# Mutating a nanobody against a lipoate–protein ligase

The target was a lipoate–protein ligase from the TACK group, possibly a single domain of it.

Target sequence: MKVIRSKAGKTLEIRLELDGNLIKEVEISGDFMVFPSDAIEELERKLKGRALGEHEGVVREVLRKAELVGITEDDIIDAIWDVAGS

Starting nanobody, numbered sequentially along the chain: QVQLVESGGGSVQAGGSLRLSCAASGVTSRITVMGWFRQAPGKQREFVAAIIIRDGKPYYADSVKGRFTITRDNAKNTMYLQMDSLKPEDTAVYYCNARVRDPSGGRYEYWGQGTQVTVSS

The two are predicted to dock like this:
């Protein structure tokens, strides 16, 4: 698990498990707000089984109709890269 | 302020090879990930390959794994995509991409202009 701070001062927490190049599990949490409230769960579900790197397109697609407060789509995309490059 | 310029696109027959280059300029010391995306007509842009700058580790979309190889020359600030065993479905505009992190915690994405790759059967 890694903890990332956004430019707005919110906390973004990522737990990532890879099976080779594939996302086996991902948990995305923090003190940010999202509307609708289940958008992050949908994102987590859609990321499962995707190759790392494909997460950029998935994040953009799933969150296109969502509203994020305190973080951006780029924060999430980059946090996943950060966890992978540890 | 990062500029990315792709080159090396062109037309080949199925089974052929191409090598794409992406030259980076500007504030290149802050780049954290470089990669390639592609967009075929009428489709959404999709991930192809990326390299994490800190550790040099590459990642590939399943559709290109084993056929494409991403590499980087640190001295030239240039990233390459070697594309072997090309298929008609690889036909697309290929875009170079860089992710940048500024010191204040801002996270940014930069794109090149794109280079056309056409694979005929």
């Amino acid at each position: 698990m890694k903890v990332i701070r956004s430019k707005a001062g919110k906390t973004l927490e990522i737990r990532l498990e890879l099976d080779g190049n594939l996302i086996k599990e991902v948990e995305i949490s923090g003190d940010f707000m999202v509307f609708p409230s289940d958008a992050i769960e949908e994102l987590e579900r859609k990321l499962k089984g995707r190759a790392l790197g494909e997460h950029e397109g998935v994040v953009r697609e799933v969150l296109r109709k969502a509203e994020l407060v305190g973080i951006t789509e780029d924060d999430i995309i980059d946090a996943i890269w950060d966890v992978a490059g540890s | 302020q990062v500029q990315l310029v792709e080159s090396g696109g062109g037309s080949v027959q199925a089974g052929g090879s191409l090598r794409l280059s992406c030259a980076a300029s500007g504030v290149t010391s802050r780049i954290t990930v470089m990669g390639w995306f592609r967009q075929a007509p009428g489709k959404q842009r999709e991930f192809v390959a990326a390299i994490i700058i800190r550790d040099g580790k590459p990642y590939y979309a399943d559709s290109v794994k084993g056929r494409f190889t991403i590499t980087r020359d640190n001295a030239k600030n240039t990233m390459y995509l070697q594309m072997d065993s090309l298929k008609p479905e690889d036909t697309a505009v290929y875009y170079c991409n860089a992710r940048v992190r500024d010191p204040s915690g801002g996270r940014y994405e930069y794109w090149g202009q794109g280079t056309q790759v056409t694979v005929s059967s």

The binding verdicts rested on predicted structures, so both were computed rather than measured.

## 1. R99→K

In the binder's CDR3, R99 formed salt bridges with target D74 and D78, hydrogen-bonded to the D74 backbone and lay against I77, close to the target's like-charged R60. The mutation improved predicted engagement relative to the starting design.

K99 paired with target E56 instead and rested on W81. Binder F47, A61 and D62 gained contacts, while R54, Y59 and E109 lost some. The shorter cation may have let the framework settle closer. This design became the reference.

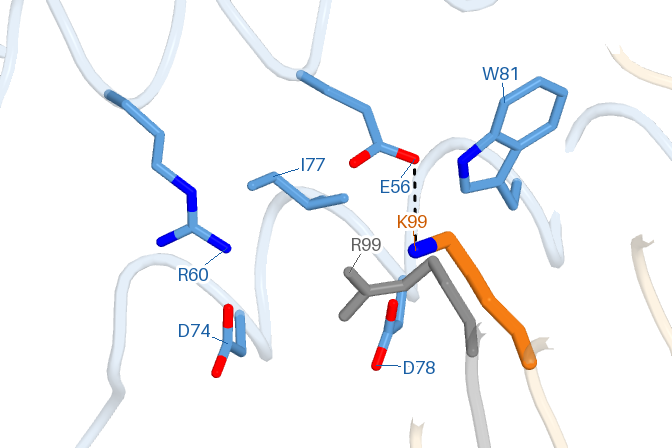
R99→K, with the old side chain gray, the new one orange and target E56, R60, D74, I77, D78 and W81 blue. In every panel, a dashed line is a polar contact in that particular model; the description keeps to bonds found in a majority of the models.

## 2. S104→R/G106→L

S104 and G106 in CDR3 only grazed target K7. Computationally, the binder carrying both mutations bound less well than the reference.

Neither new side chain held a contact. A positive charge near K7 or the loss of glycine's flexibility could have been responsible, but the contacts did not settle this.

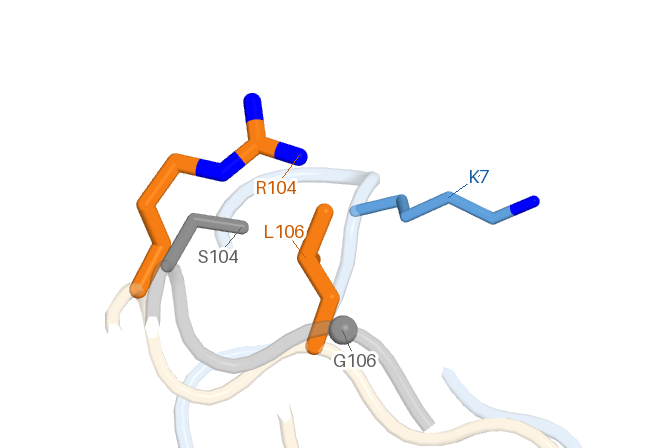
S104→R and G106→L, shown with target K7.

## 3. K57→I/G106→L

K57 in CDR2 had no lasting contact with the target, and binder G106 brushed target K7. The predicted verdict was an impaired binder.

Neither I57 nor L106 engaged the target consistently, leaving the decline unexplained.

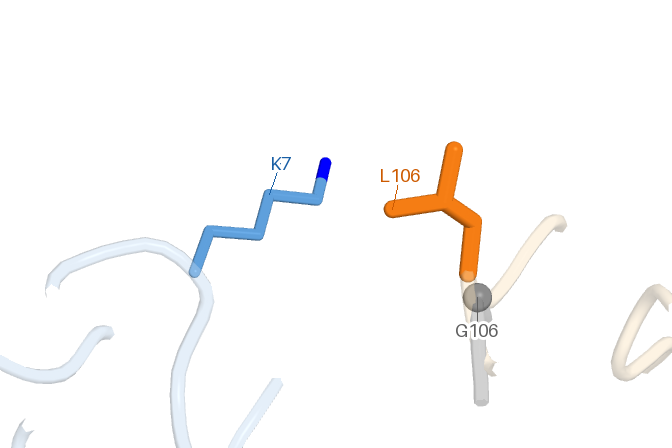
G106→L, shown with target K7.

## 4. R54→Y/R107→K

R54 in CDR2 skimmed target G85 and S86, while R107 in CDR3 formed salt bridges with target D75 and D78. The variant's predicted engagement faded sharply.

No reliable binding pose emerged. Lysine kept the charge at 107 but may have lacked the reach of arginine's broad guanidinium group; the tyrosine could also have contributed.

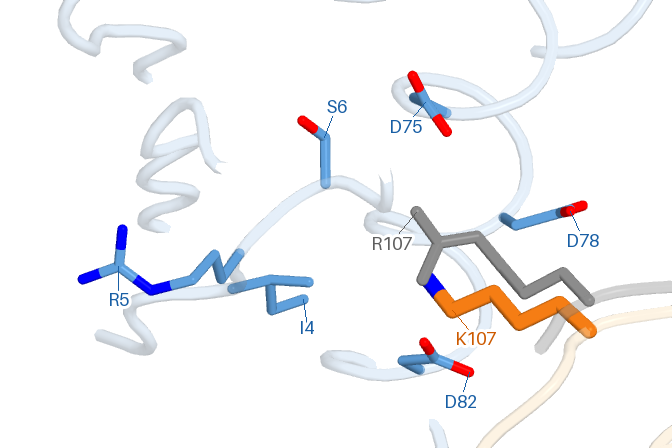
R107→K laid onto the reference pose, near target D75, D78 and D82.

## 5. P58→Y/R107→N

P58 in CDR2 lightly touched target N21, and binder R107 paired with target D75 and D78. Together, the mutations greatly reduced modelled engagement relative to the reference.

The binder could not be placed with confidence. Short, neutral asparagine cannot form salt bridges, and replacing proline may have reshaped CDR2, but these effects could not be separated.

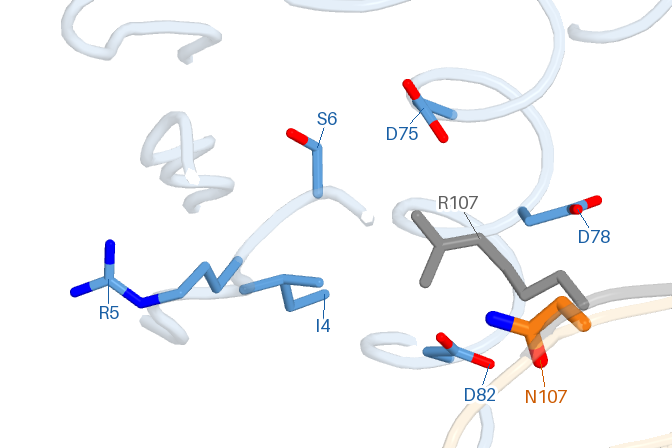
R107→N superimposed on the reference pose, with target D75, D78 and D82.

## 6. R101→D

R101 in CDR3 formed a salt bridge with target D82. In the computation, the binder carrying R101→D compared very unfavorably with the reference.

Its pose became uncertain. Reversing the charge probably replaced attraction with repulsion along the acidic helix bearing target D75, D78 and D82.

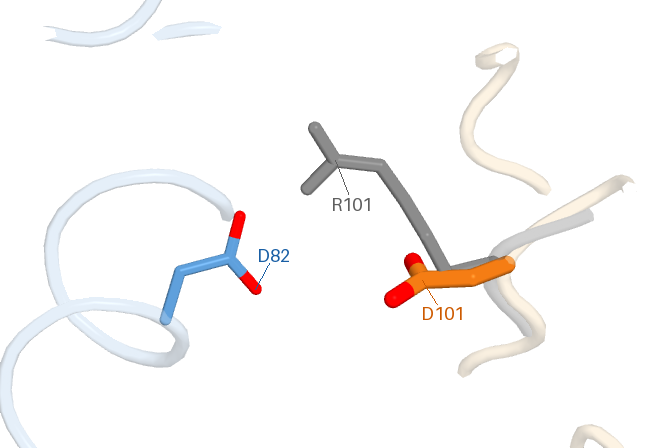
R101→D laid onto the reference pose beside target D82.

## 7. I52→D

I52 in CDR2 nestled against target W81, A84 and G85. The computed verdict was a severely impaired binder.

No dependable complex was predicted. Burying a carboxylate on this nonpolar patch would strip away its water without offering a charged partner, which likely explained the loss.

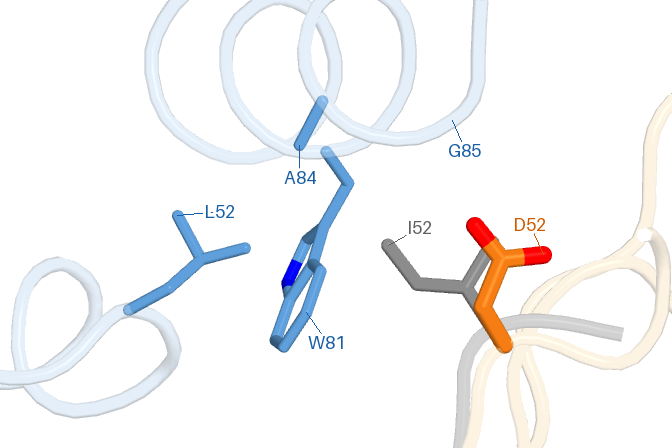
Binder I52→D overlaid on the reference pose, among target L52, W81, A84 and G85.

## 8. K99→N/R107→Q

Binder K99 paired with target E56 and leaned on W81, while binder R107 bridged target D75 and D78. Engagement was predicted to weaken in this variant.

The nanobody adopted a different pose, with N99 against target M33 and Q107 hydrogen-bonded to the backbone of target G30. Removing both positive charges probably released CDR3 from the acidic site.

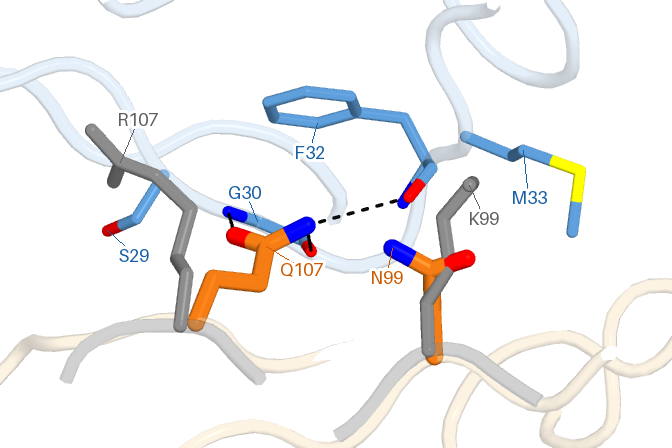
K99→N and R107→Q, with the old binder laid onto the new pose near target S29, G30, F32 and M33.

## 9. A50→Y/K99→R

A50 in CDR2 and K99 in CDR3 both touched target W81, and the lysine also paired with target E56. The predicted effect was much poorer engagement than the reference.

The variant had no well-defined pose. Arginine at 99 had supported a complex in the starting design, so crowding by the tyrosine seemed the likelier cause, though this pair did not isolate it.

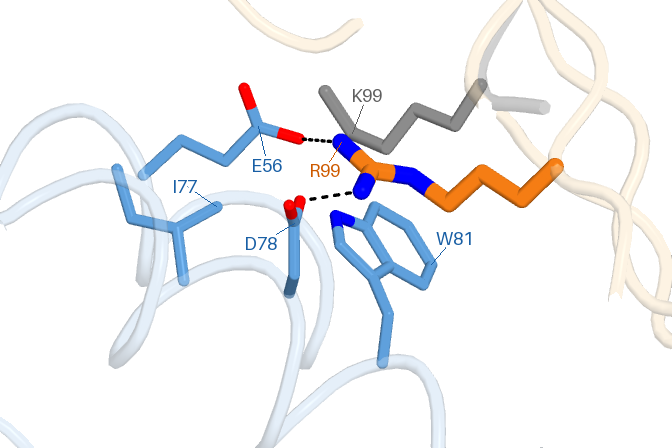
K99→R, shown with target E56, I77, D78 and W81.

## 10. R107→Y

Binder R107 lay along target D78 and formed salt bridges with it and D75. As modelled, the binder carrying tyrosine bound less favorably than the reference.

Y107 contacted target I4, D78 and A79, hydrogen-bonded to D82 and made a backbone hydrogen bond to K7. Binder Y108 also reached target K7, and binder R54 bonded to the backbone of target G85. These additions apparently could not repay the lost charge pairing.

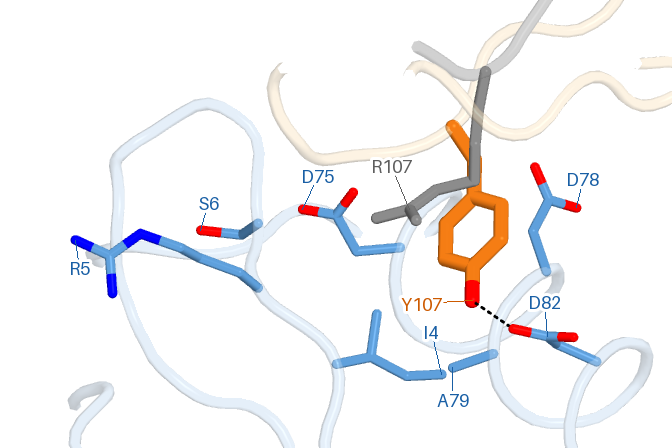
R107→Y among target I4, D75, D78, A79 and D82.

## 11. R101→Y/R107→N

Binder R101 paired with target D82, and binder R107 with target D75 and D78. The prediction marked this variant as a much poorer binder.

No credible pose remained. Neutralizing both arginines presumably removed most of CDR3's attraction to the acidic helix.

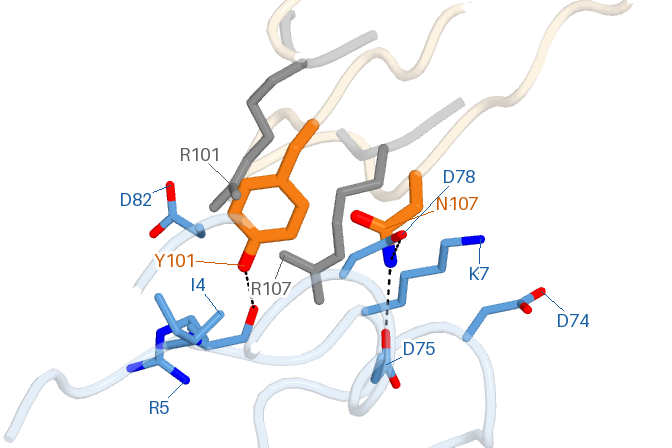
R101→Y and R107→N, shown with target D74, D75, D78 and D82.

## 12. P58→R/Y59→E

In CDR2, P58 grazed target N21, and Y59 rested against target N21 and L52. The variant's expected engagement fell steeply.

Its position on the target was unresolved. Glutamate was probably a poor substitute for an aromatic ring beside leucine, although losing the proline may also have mattered.

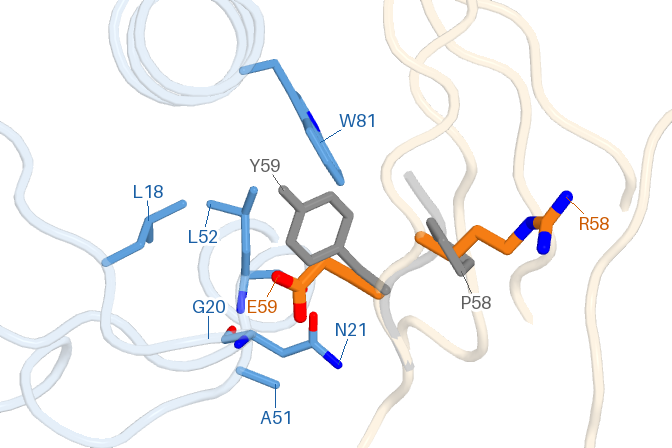
P58→R and Y59→E laid onto the reference pose, near target N21, L52 and W81.

## 13. K99→V

Binder K99 ran alongside target W81 and formed a salt bridge with E56. Valine greatly reduced computed engagement relative to the reference.

The model gave no trustworthy pose. Since both lysine and arginine had supported a complex here, the position seemed to need length and positive charge, neither of which valine offered.

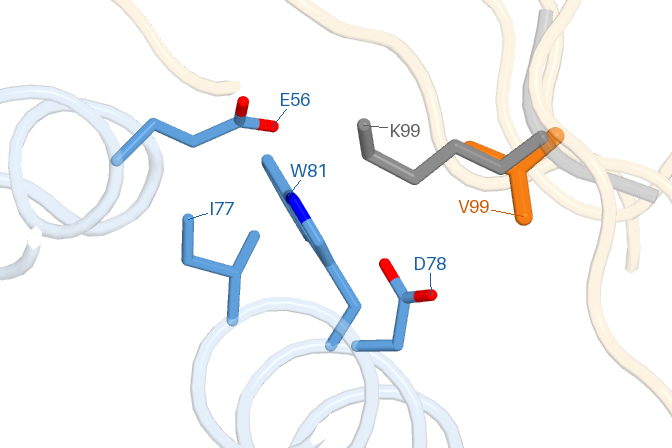
K99→V superimposed on the reference pose, with target E56, I77, D78 and W81.

## 14. R54→Y/S104→W

Binder R54 had only marginal contact with target G85 and S86, as did binder S104 with target K7. Computationally, the double mutant bound far less favorably than the reference.

Y54 merely brushed target G85, and W104 found no stable partner. Such small contact changes did not account for so large a drop.

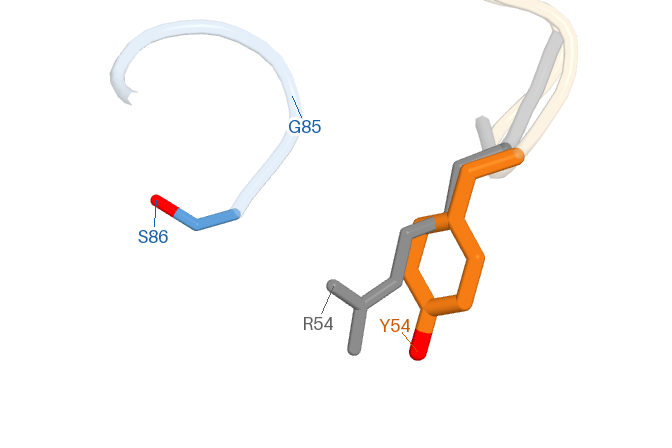
R54→Y beside target G85 and S86.

## 15. D55→H/G106→L

D55 in CDR2 made no persistent contact, and G106 in CDR3 skimmed target K7. The predicted verdict was an improved binder.

Binder H55 hydrogen-bonded to the backbone of target A84 and lay against G85, while L106 held no contact. At target N21, packing by binder K65 replaced that by Y59. Histidine may have suited the exposed carbonyls at this helix end better than a negative aspartate, though neither mutation was tested alone. Both were carried forward with R99→K as the new reference.

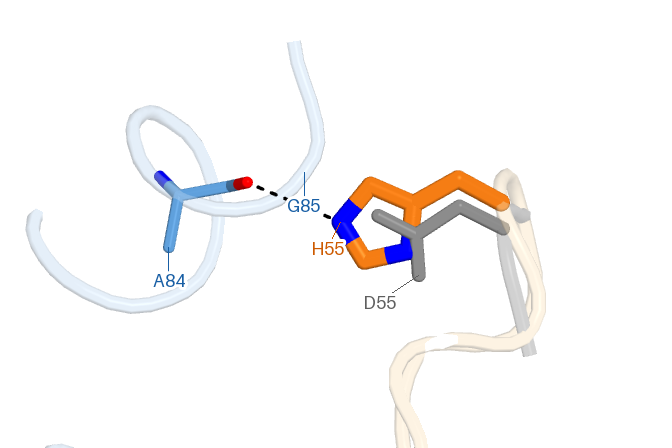
D55→H beside target A84 and G85.

## 16. Y59→H/R107→K

Binder Y59 leaned on target L52, and binder R107 still bridged target D75 and D78. Modelled engagement dropped far below that of the new reference.

H59 kept the contact with target L52 and hydrogen-bonded to N21, which binder K65 no longer touched. K107 lay against target D78 without forming salt bridges. This suggested that charge alone was insufficient at 107, although the smaller ring at 59 may have shared the blame.

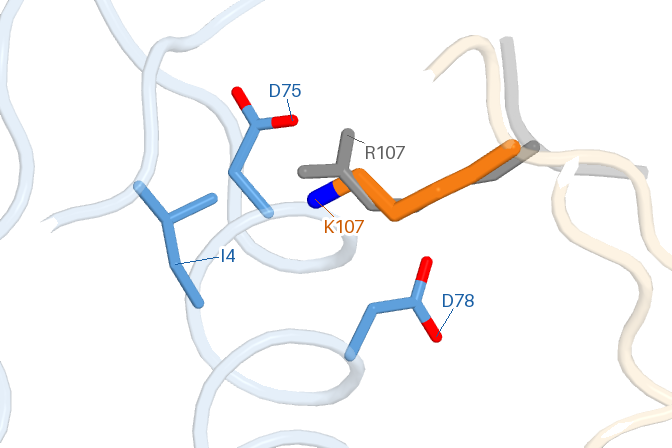
R107→K, shown with target I4, D75 and D78.

## 17. A50→Y

The methyl group of binder A50 sat against target W81. The mutation's predicted effect was a large loss of engagement relative to the reference.

No convincing pose was found. Tyrosine alone was enough to disrupt the modelled complex, probably because there was no room for its ring beside W81, which supported the reading of design 9.

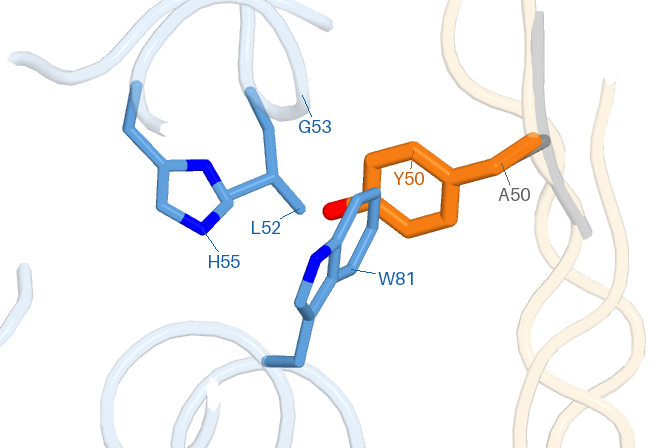
A50→Y laid onto the reference pose, among target L52, G53, H55 and W81.

## 18. I52→L/Y59→Q

Binder I52 covered target W81, A84 and G85, and binder Y59 touched target L52. The binder carrying both mutations was computed to bind much less well than the reference.

The new leucine retained target W81 and A84 but lost G85. Q59 still met target L52, while binder K65 lost target N21. Altered branching at 52, loss of the ring at 59, or both may have loosened the fit.

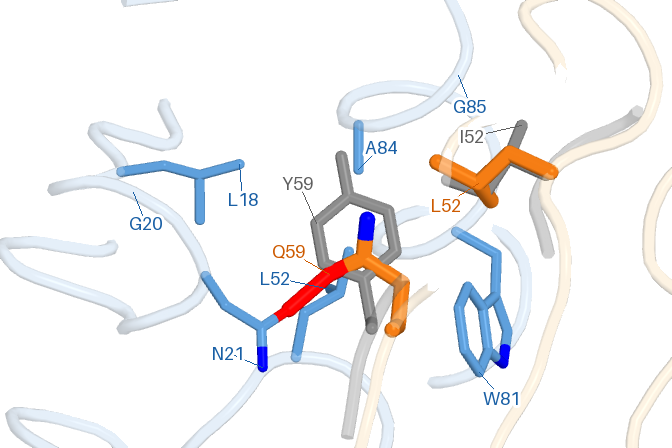
Binder I52→L and Y59→Q, with target N21, L52, W81, A84 and G85.

## The final design and what the predictions favor

Design 15, carrying D55→H/R99→K/G106→L, was the best overall. It had a confidently modelled interface and was predicted to bind far better than the start.

Final sequence: QVQLVESGGGSVQAGGSLRLSCAASGVTSRITVMGWFRQAPGKQREFVAAIIIRHGKPYYADSVKGRFTITRDNAKNTMYLQMDSLKPEDTAVYYCNAKVRDPSGLRYEYWGQGTQVTVSS

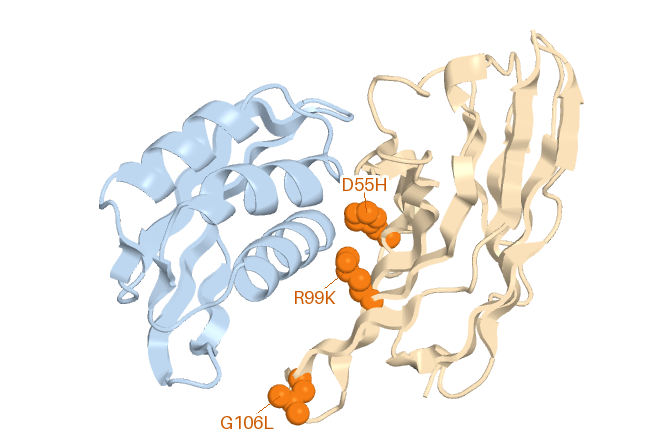
The final complex, with the target pale blue, the binder pale orange and the side chains from D55→H/R99→K/G106→L as orange spheres.

The predictions favor a snug nonpolar surface around target W81, built from binder V33, F47, A50 and I52. Position 50 appears to need a small side chain, and 52 a hydrophobic one, with isoleucine the best seen. Nearby, they favor keeping binder Y59 against target L52, although it was only changed alongside other positions. Framework residues of the binder, including F37, Y60, A61, D62 and K65, met target N21, E54 and E56 but were never varied.

Toward the target's acidic residues, the predictions favor long cations in CDR3: lysine at 99 for E56, arginine at 101 for D82, and arginine at 107 for D75 and D78. At the helix end, binder R54 and H55 hydrogen-bonded to the target backbone at G85 and A84, though the benefit of H55 was not separated from that of L106.

The predictions argue against bulk at binder position 50, acidic side chains at 52 or 101, and trading CDR3's salt bridges for neutral contacts, even more extensive ones.